Changes to an antibody Fv against a Paraburkholderia heme-binding protein

The target is a heme-binding protein from Paraburkholderia, or possibly one domain of it: MKQAMKLVEIATATAQKRHLAMSFAVLDPGGHLIMALRMDGAPFVSVDFARGKAFASVALGGQSGSTLEQRFKDDPSEYSNVSGAGYFAPFLPARGVFPVFVDGHLLGAVGASGAPSEIDDQVVKGAIEAIGATTVR

The starting Fv, with its heavy chain (HC) and light chain (LC) each numbered sequentially: VH: EVQLLESGGGLVQPGGSLRLTCATSGFTFSDYSMSWVRQAPGKGLEWVSSYSAYTGKTYYADSVKGRFTISRDNSKSTLSLHMNSLRAEDSALYFCAKEDHGFVDGYYIDSWGQGTLVTVSS VL: DIQMTQSPSTLSASVGDRVTITCRASQSIMMNVAWYQQKPGKAPKLLIYTANILQSGVPSRFSGSGSGTEFTLTISSLQPDDFATYYCQHYFSDVYTFGQGTKVEIK

Predicted complex (target, then binder):
């Protein structure tokens, strides 16, 4: 919880500096929501998209959205099979998410929506690194 | 108000070249990806090319790859399409398009110009 | 590349009718669909993006739905201004594809 609050505070501050209205979601490694934030001006659906991106990241063991997006573009039948499994949250393998690792352990993922995909990635990755965690094992 | 004004269309023989230009105003040009979309007479819309504001990468439809070059000039807020080796099937109304980001991924077109007509005939 | 197949090609309807247009993607594109309206001699106009988000200034009688491979545009009560051609488009990859278009004509 304290780490999740710090992640969201840093990400929000970065988005504010860039004059962006974004939403963020932090999930644990089991895919359960720890924290979500919707900035003023962000439409409410952007929280759900941020959550779905973070869910896809942890569901496959802590992979970035760009890695998952490319994987499922290359193999659409795998995407159909995984997304059809009936998980308790949306499964959105898209840019705007990174896993959170500390000392080689997956602690969860942070997803974002509301900015261009490259900017969603930059904001999330920057926040994770700023708390001393990494986006790779 | 977003404004996109295309120019440079005209009549050209097969194998010829044209340069289309899109003058833009009403938004911060350097912050937005841009694209060209064309429409042959009586036909549907066909994406031609895009220029990413975020990566600087350019993308082309297979039908124009190697013949067309998209470029942008942020200081003049203009987008260009240089078309070489023109063919009859390139005859179309060419639209300049401003992109915006989606909430899941990727980019859609939020604003269109009125188009400039390119006719390739012998 | 991802193909967008639109149906029907032409649709005849009367003012007040409920109109539904379908677009099918050749593979899952999540919610990365936009819908455009084009009147003869005019540029296309954005109606909907992210499958179901209405663009500012678009009348509420327009709505979108779907995810994955099947998407619909619905006009709840057709108005005279709505006779036009409608296109779907995916934007899931770096290459865009439009559907073939659906012409909505007065009956």
């Amino acid at each position: 919880m304290k780490q999740a609050m710090k992640l969201v505070e840093i990400a929000t501050a970065t988005a504010q500096k860039r004059h962006l209205a974004m939403s963020f979601a932090v999930l644990d490694p089991g895919g359960h929501l720890i924290m979500a934030l919707r900035m003023d001006g962000a439409p409410f659906v952007s929280v759900d998209f941020a959550r779905g991106k973070a869910f896809a990241s942890v569901a496959l063991g802590g992979q970035s959205g760009s890695t998952l997006e490319q994987r499922f573009k290359d193999d659409p039948s795998e995407y159909s099979n995984v997304s059809g499994a009936g998980y308790f949250a949306p499964f959105l393998p898209a840019r705007g998410v990174f896993p959170v690792f500390v000392d080689g352990h997956l602690l969860g993922a942070v997803g974002a929506s509301g900015a261009p995909s490259e900017i969603d990635d930059q904001v999330v990755k920057g926040a994770i690194e700023a708390i001393g965690a990494t986006t790779v094992r | 108000e977003v404004q996109l004004l295309e120019s440079g269309g005209g009549l050209v023989q097969p194998g010829g070249s044209l340069r289309l230009t899109c003058a833009t105003s009403g938004f911060t040009f350097s912050d937005y990806s841009m694209s060209w979309v064309r429409q042959a007479p009586g036909k549907g819309l066909e994406w031609v090319s895009s220029y990413s504001a975020y990566t600087g990468k350019t993308y082309y439809a297979d039908s124009v790859k190697g013949r067309f070059t998209i470029s942008r000039d942020n200081s003049k807020s203009t987008l260009s399409l240089h078309m070489n080796s023109l063919r009859a099937e390139d005859s179309a109304l060419y639209f300049c398009a401003k992109e915006d980001h989606g909430f899941v991924d990727g980019y859609y077109i939020d604003s269109w110009g009125q188009g400039t007509l390119v006719t390739v005939s012998s | 590349d991802i193909q967008m197949t639109q149906s029907p090609s032409t649709l005849s309807a009367s003012v007040g009718d409920r109109v539904t247009i379908t677009c099918r993607a050749s593979q899952s594109i999540m919610m990365n669909v936009a819908w455009y309206q084009q009147k003869p001699g005019k540029a296309p106009k954005l109606l909907i993006y992210t499958a179901n988000i209405l663009q500012s200034g678009v009348p509420s009688r327009f709505s979108g739905s779907g995810s994955g491979t099947e998407f619909t545009l619905t006009i709840s009560s057709l108005q005279p201004d709505d006779f036009a051609t409608y296109y779907c488009q995916h934007y899931f990859s770096d290459v865009y594809t439009f559907g073939q278009g659906t012409k909505v004509e007065i009956k």

All structures and binding outcomes here are computed predictions, not measurements.

Round 1. HC D105Y replaces an aspartate in CDR-H3 that forms a salt bridge with target Arg95. It also hydrogen-bonds to that residue's backbone and to target Ser117, touches Ala94, and lies near the like-charged Glu69. Is binding gained or reduced? Prediction: reduced. The variant cannot be placed on the target with confidence. Tyrosine probably fails to replace a compact negative charge at this polar site.

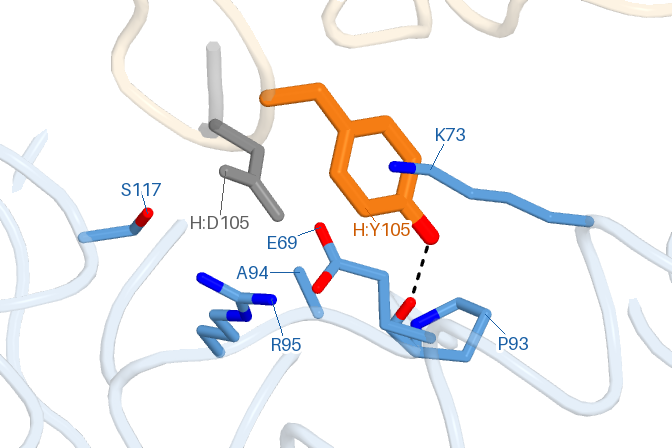
HC D105Y near target Glu69, Arg95 and Ser117, with the old side chain gray, the new one orange and target residues blue. These views use one predicted model apiece and draw its polar contacts as dashes; the discussion ignores those that don't recur across predictions.

Round 2. Say we engineer LC S93T into CDR-L3, where the serine only grazes target Lys73. Gain, loss, or no real change in binding? Prediction: loss. No reliable binding arrangement emerges. Threonine's branch may be awkward in this loop, but so faint an original contact does not explain the result.

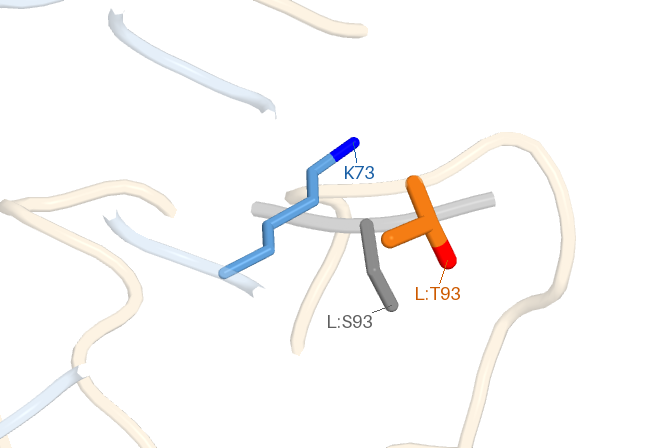
LC S93T beside target Lys73.

Round 3. HC Gly102, in CDR-H3, makes marginal contact with target Ala115. For the HC G102R variant, which way does binding move? Prediction: downward. The model is unsure how this variant sits. Arginine may be too large here, or the loop may need a backbone shape that glycine adopts more easily.

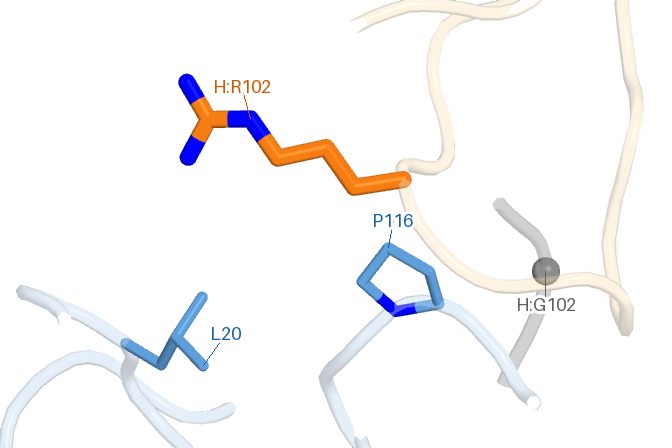
HC G102R, laid onto the earlier design's pose, with target Leu20 and Pro116.

Round 4. HC Val104 rests against target Phe49, and its backbone hydrogen-bonds to target Lys53. Does the Fv bind better with HC V104Y? Prediction: yes, better, and this variant becomes the incumbent. Tyrosine keeps both interactions, reaches target Leu92, Pro93 and Ala94, and hydrogen-bonds to the Pro93 backbone. Covering this nonpolar patch seems to outweigh the loss of hydrogen bonds from HC His101 and Asp105 to the backbones of target Gly114 and Arg95, respectively.

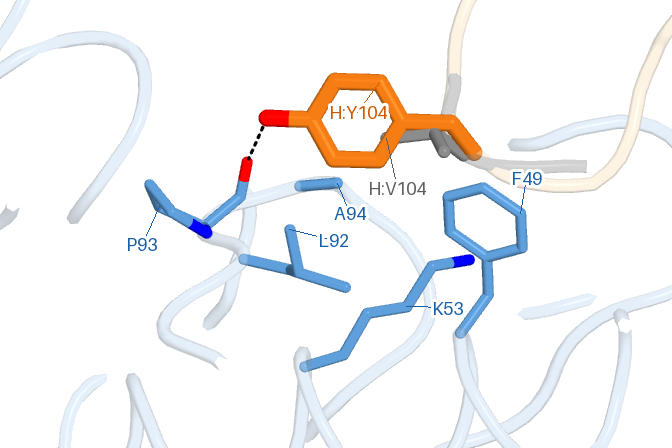
HC V104Y among target Phe49, Lys53, Leu92, Pro93 and Ala94.

Round 5. HC Tyr54, in CDR-H2, lies against target Pro116 and Glu118, while LC Phe92, in CDR-L3, leans on target Lys73. Is HC Y54F + LC F92M likely to make the Fv stickier? Prediction: no, likely far less sticky. The complex is too uncertain to yield contacts. Losing a hydroxyl near a glutamate could matter, as could losing a flat ring against a lysine, but the two changes cannot be judged separately.

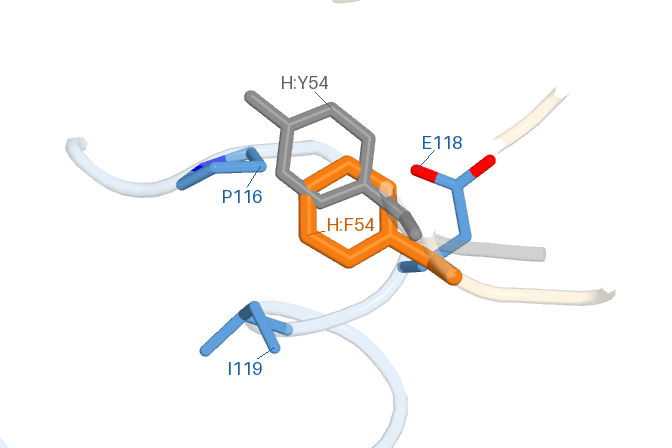
HC Y54F with target Pro116, Glu118 and Ile119.

Round 6. HC Phe103 nestles among target Pro43, Val45, Ser46, Phe49 and Gly114, with a backbone hydrogen bond to Ser113. Is binding gained or reduced with HC F103L? Prediction: reduced. Leucine keeps the backbone bond and still meets target Pro43 and Phe49, but loses the others. HC Tyr104 and LC Phe92 gain contacts, while HC His101 loses a hydrogen bond to the target Ala115 backbone. The pocket appears to need an aromatic ring to fill it.

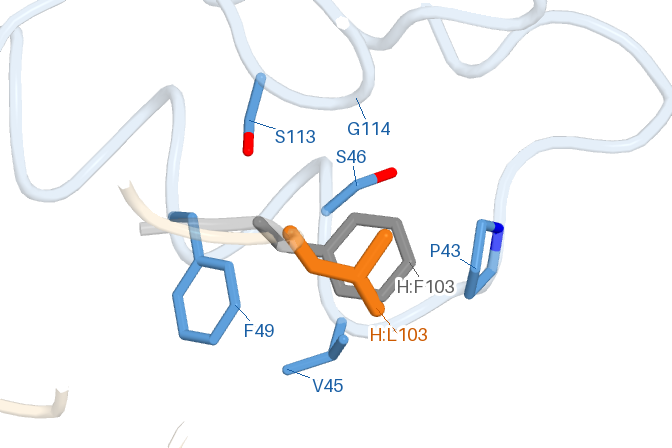
HC F103L with target Pro43, Val45, Ser46, Phe49, Ser113 and Gly114.

Round 7. Say we introduce HC D105S + LC M30G. The aspartate pairs with target Arg95 and hydrogen-bonds to Ser117, and the CDR-L1 methionine touches target Phe72, Tyr79 and Pro93. Gain, loss, or no real change? Prediction: a large loss. No dependable model of the complex results. A salt bridge and a hydrophobic side chain are removed together, so either or both could be responsible.

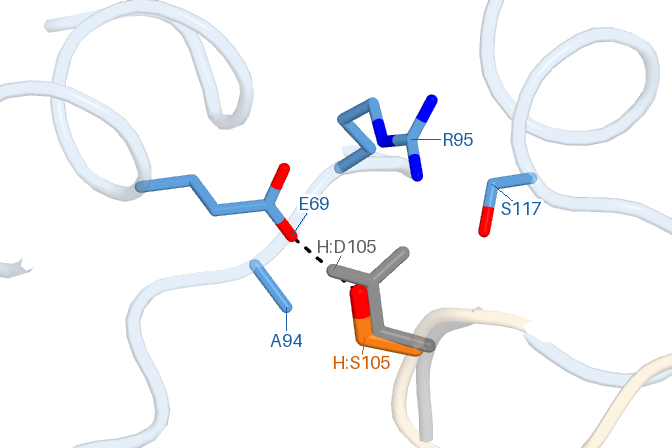
HC D105S with target Glu69, Ala94, Arg95 and Ser117.

Round 8. HC His101 sits against target Ala115 and Pro116 and hydrogen-bonds to the Ala115 backbone, while HC Phe103 fills the pocket by target Phe49. In which direction does HC H101W + F103Y shift binding? Prediction: upward, making this the incumbent. Tryptophan keeps the Ala115 and Pro116 contacts and hydrogen-bonds to the target Gly114 backbone instead. Tyrosine preserves all of phenylalanine's interactions. The broader tryptophan ring may fit the target loop better, though this round cannot divide the credit.

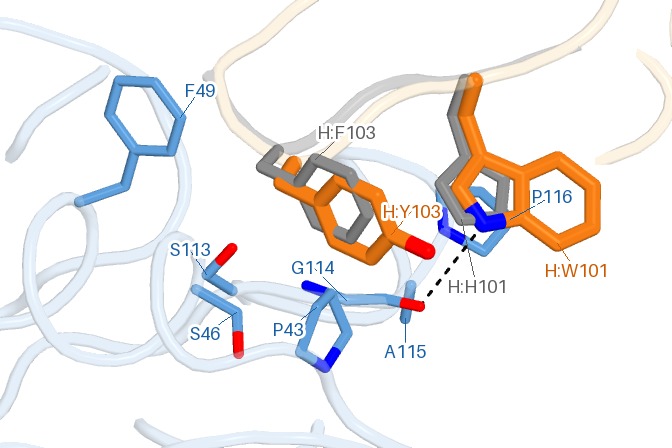
HC H101W + F103Y with target Pro43, Phe49, Gly114, Ala115 and Pro116.

Round 9. LC Ser93 now rests against target Lys73. Does the Fv bind better with LC S93K? Prediction: yes, better, and the change is carried forward. Lysine hydrogen-bonds to target Gln70. Nearby, LC Ile2 and Gln27 settle against target Lys73, and HC Tyr104 gains contact with Pro93, while CDR-L1 gives up some contacts with target Pro76, Tyr79 and Pro93. A long, flexible side chain plausibly reaches a partner that serine and threonine cannot.

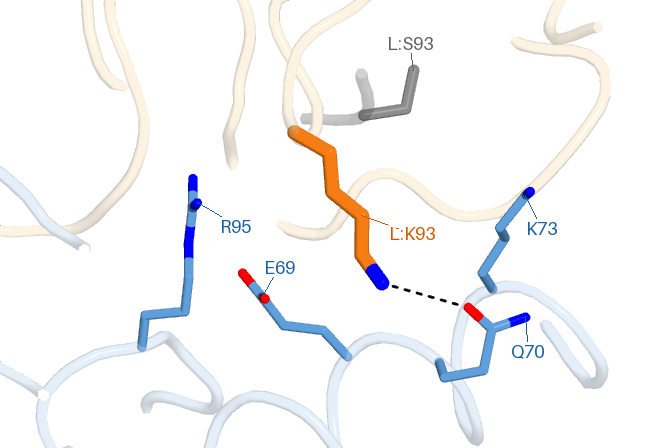
LC S93K with target Glu69, Gln70, Lys73 and Arg95.

Round 10. HC Tyr104 covers target Phe49, Leu92, Pro93 and Ala94, with hydrogen bonds to Lys53 and the Pro93 backbone. Is HC Y104K likely to make the Fv stickier? Prediction: no, likely much less sticky. The variant finds no convincing position on the target. A patch that accepts valine and prefers tyrosine probably suits a charged group poorly, especially with target Lys53 and Arg95 nearby.

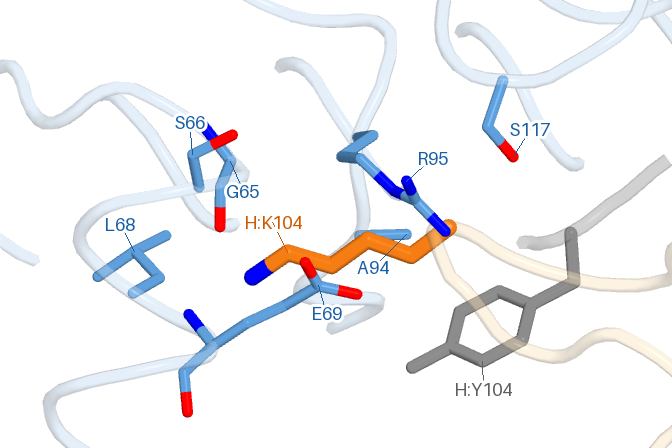
HC Y104K, laid onto the earlier design's pose, with target Leu68, Glu69, Ala94 and Arg95.

Round 11. HC Thr55, in CDR-H2, touches target Glu118. Is binding gained or reduced with HC T55R? Prediction: reduced. Arginine keeps that contact and forms a salt bridge with Glu118, but it also comes close to target Arg95. Repulsion between the arginines may outweigh the new pairing, a reason to check every charge that a long side chain can reach.

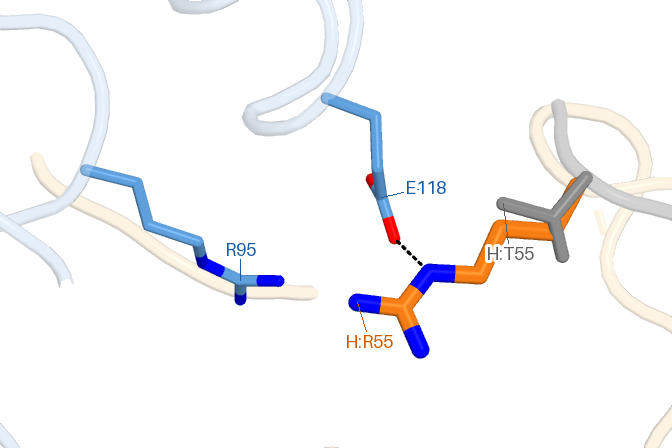
HC T55R with target Arg95 and Glu118.

Round 12. Say we make HC D105G, at the aspartate that bonds to target Arg95 and Ser117 close to Glu69. Gain, loss, or no real change? Prediction: a large loss. The binding mode becomes uncertain. Glycine removes any repulsion from target Glu69, but also the salt bridge and side-chain hydrogen bonds. Since both a bulky and a minimal replacement fare worse, the aspartate's own chemistry seems to be what counts.

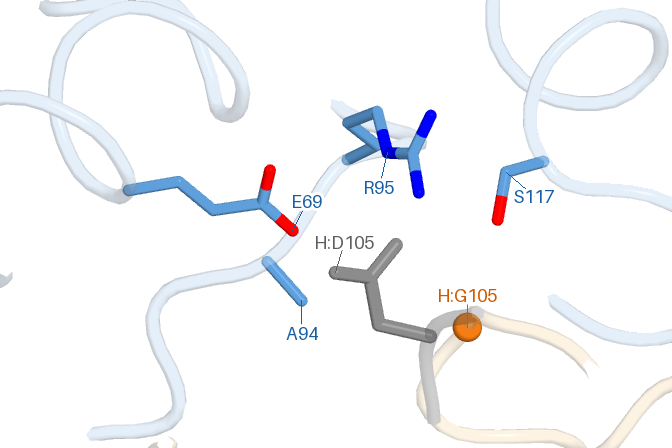
HC D105G with target Glu69, Ala94, Arg95 and Ser117.

Round 13. HC Trp101 lies over target Ala115 and Pro116 and hydrogen-bonds to the Gly114 backbone. Which way does binding move with HC W101H? Prediction: sharply downward. Histidine still touches Ala115 and Pro116 but lacks the hydrogen bond. HC Thr55, HC Gly106 and LC Ile2 also lose their interactions with target Glu118, Ser117 and Lys73, respectively. This reversal isolates the tryptophan, which appears to steady the wider interface in the incumbent. The separate value of HC F103Y remains unknown.

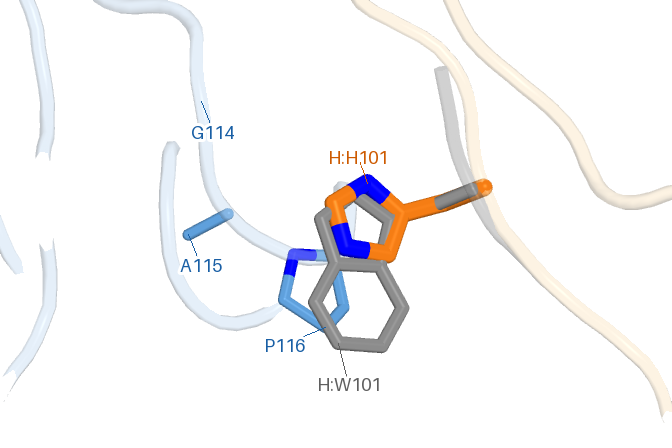
HC W101H with target Gly114, Ala115 and Pro116.

Round 14. LC Lys93 hydrogen-bonds to target Gln70. Does the Fv bind better with LC K93Y? Prediction: no, far worse. Tyrosine also hydrogen-bonds to Gln70, and it presses against both that residue and target Lys73. Contacts elsewhere drift back toward their arrangement before round 9, with LC Ile2 and Gln27 leaving Lys73. The Gln70 bond alone therefore cannot explain lysine's advantage. Its flexibility, or its positive charge in the region of target Glu69, may matter, but the contacts do not settle this.

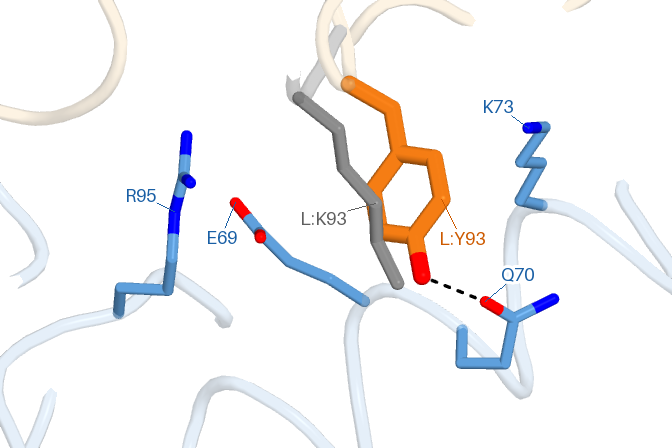
LC K93Y with target Glu69, Gln70, Lys73 and Arg95.

The best design is the incumbent from round 9, carrying HC H101W + F103Y + V104Y and LC S93K. It is predicted to bind far better than the starting Fv, and its interface is modelled with confidence.

Its sequence: VH: EVQLLESGGGLVQPGGSLRLTCATSGFTFSDYSMSWVRQAPGKGLEWVSSYSAYTGKTYYADSVKGRFTISRDNSKSTLSLHMNSLRAEDSALYFCAKEDWGYYDGYYIDSWGQGTLVTVSS VL: DIQMTQSPSTLSASVGDRVTITCRASQSIMMNVAWYQQKPGKAPKLLIYTANILQSGVPSRFSGSGSGTEFTLTISSLQPDDFATYYCQHYFKDVYTFGQGTKVEIK

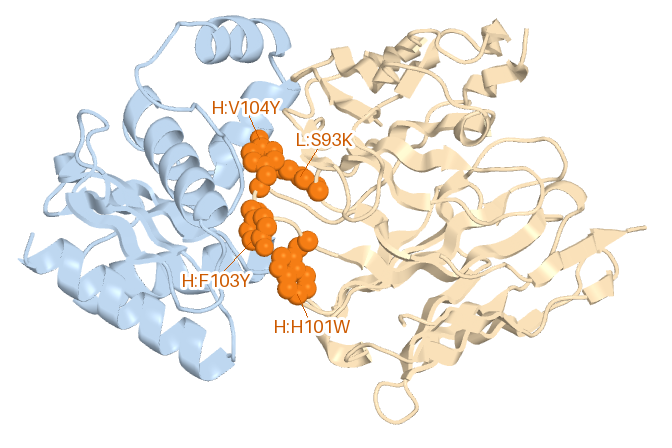
The final complex, with the target pale blue, the Fv pale orange and the side chains that differ from the start as orange spheres.

Against this target, the predictions favor an aromatic-rich CDR-H3 with a well-placed negative charge. They prefer tryptophan at HC 101 against the target's Gly114 to Pro116 loop, phenylalanine or tyrosine at HC 103 in the pocket between target Pro43 and Phe49, and tyrosine at HC 104 across target Phe49 and Leu92 to Ala94. HC 105 is best left as aspartate, paired with target Arg95 and Ser117, and LC 93 does best as lysine, reaching target Gln70. HC Tyr54, LC Met30 and LC Phe92 are sensible to retain, although each was changed only as part of a pair.

The predictions disfavor smaller side chains at HC 101 and 103, loss of the HC 105 charge, threonine or tyrosine at LC 93, and the positive residues tried at HC 55, 102 and 104. An added salt bridge or extra contact does not by itself improve predicted binding, because the side chain must also suit its surroundings.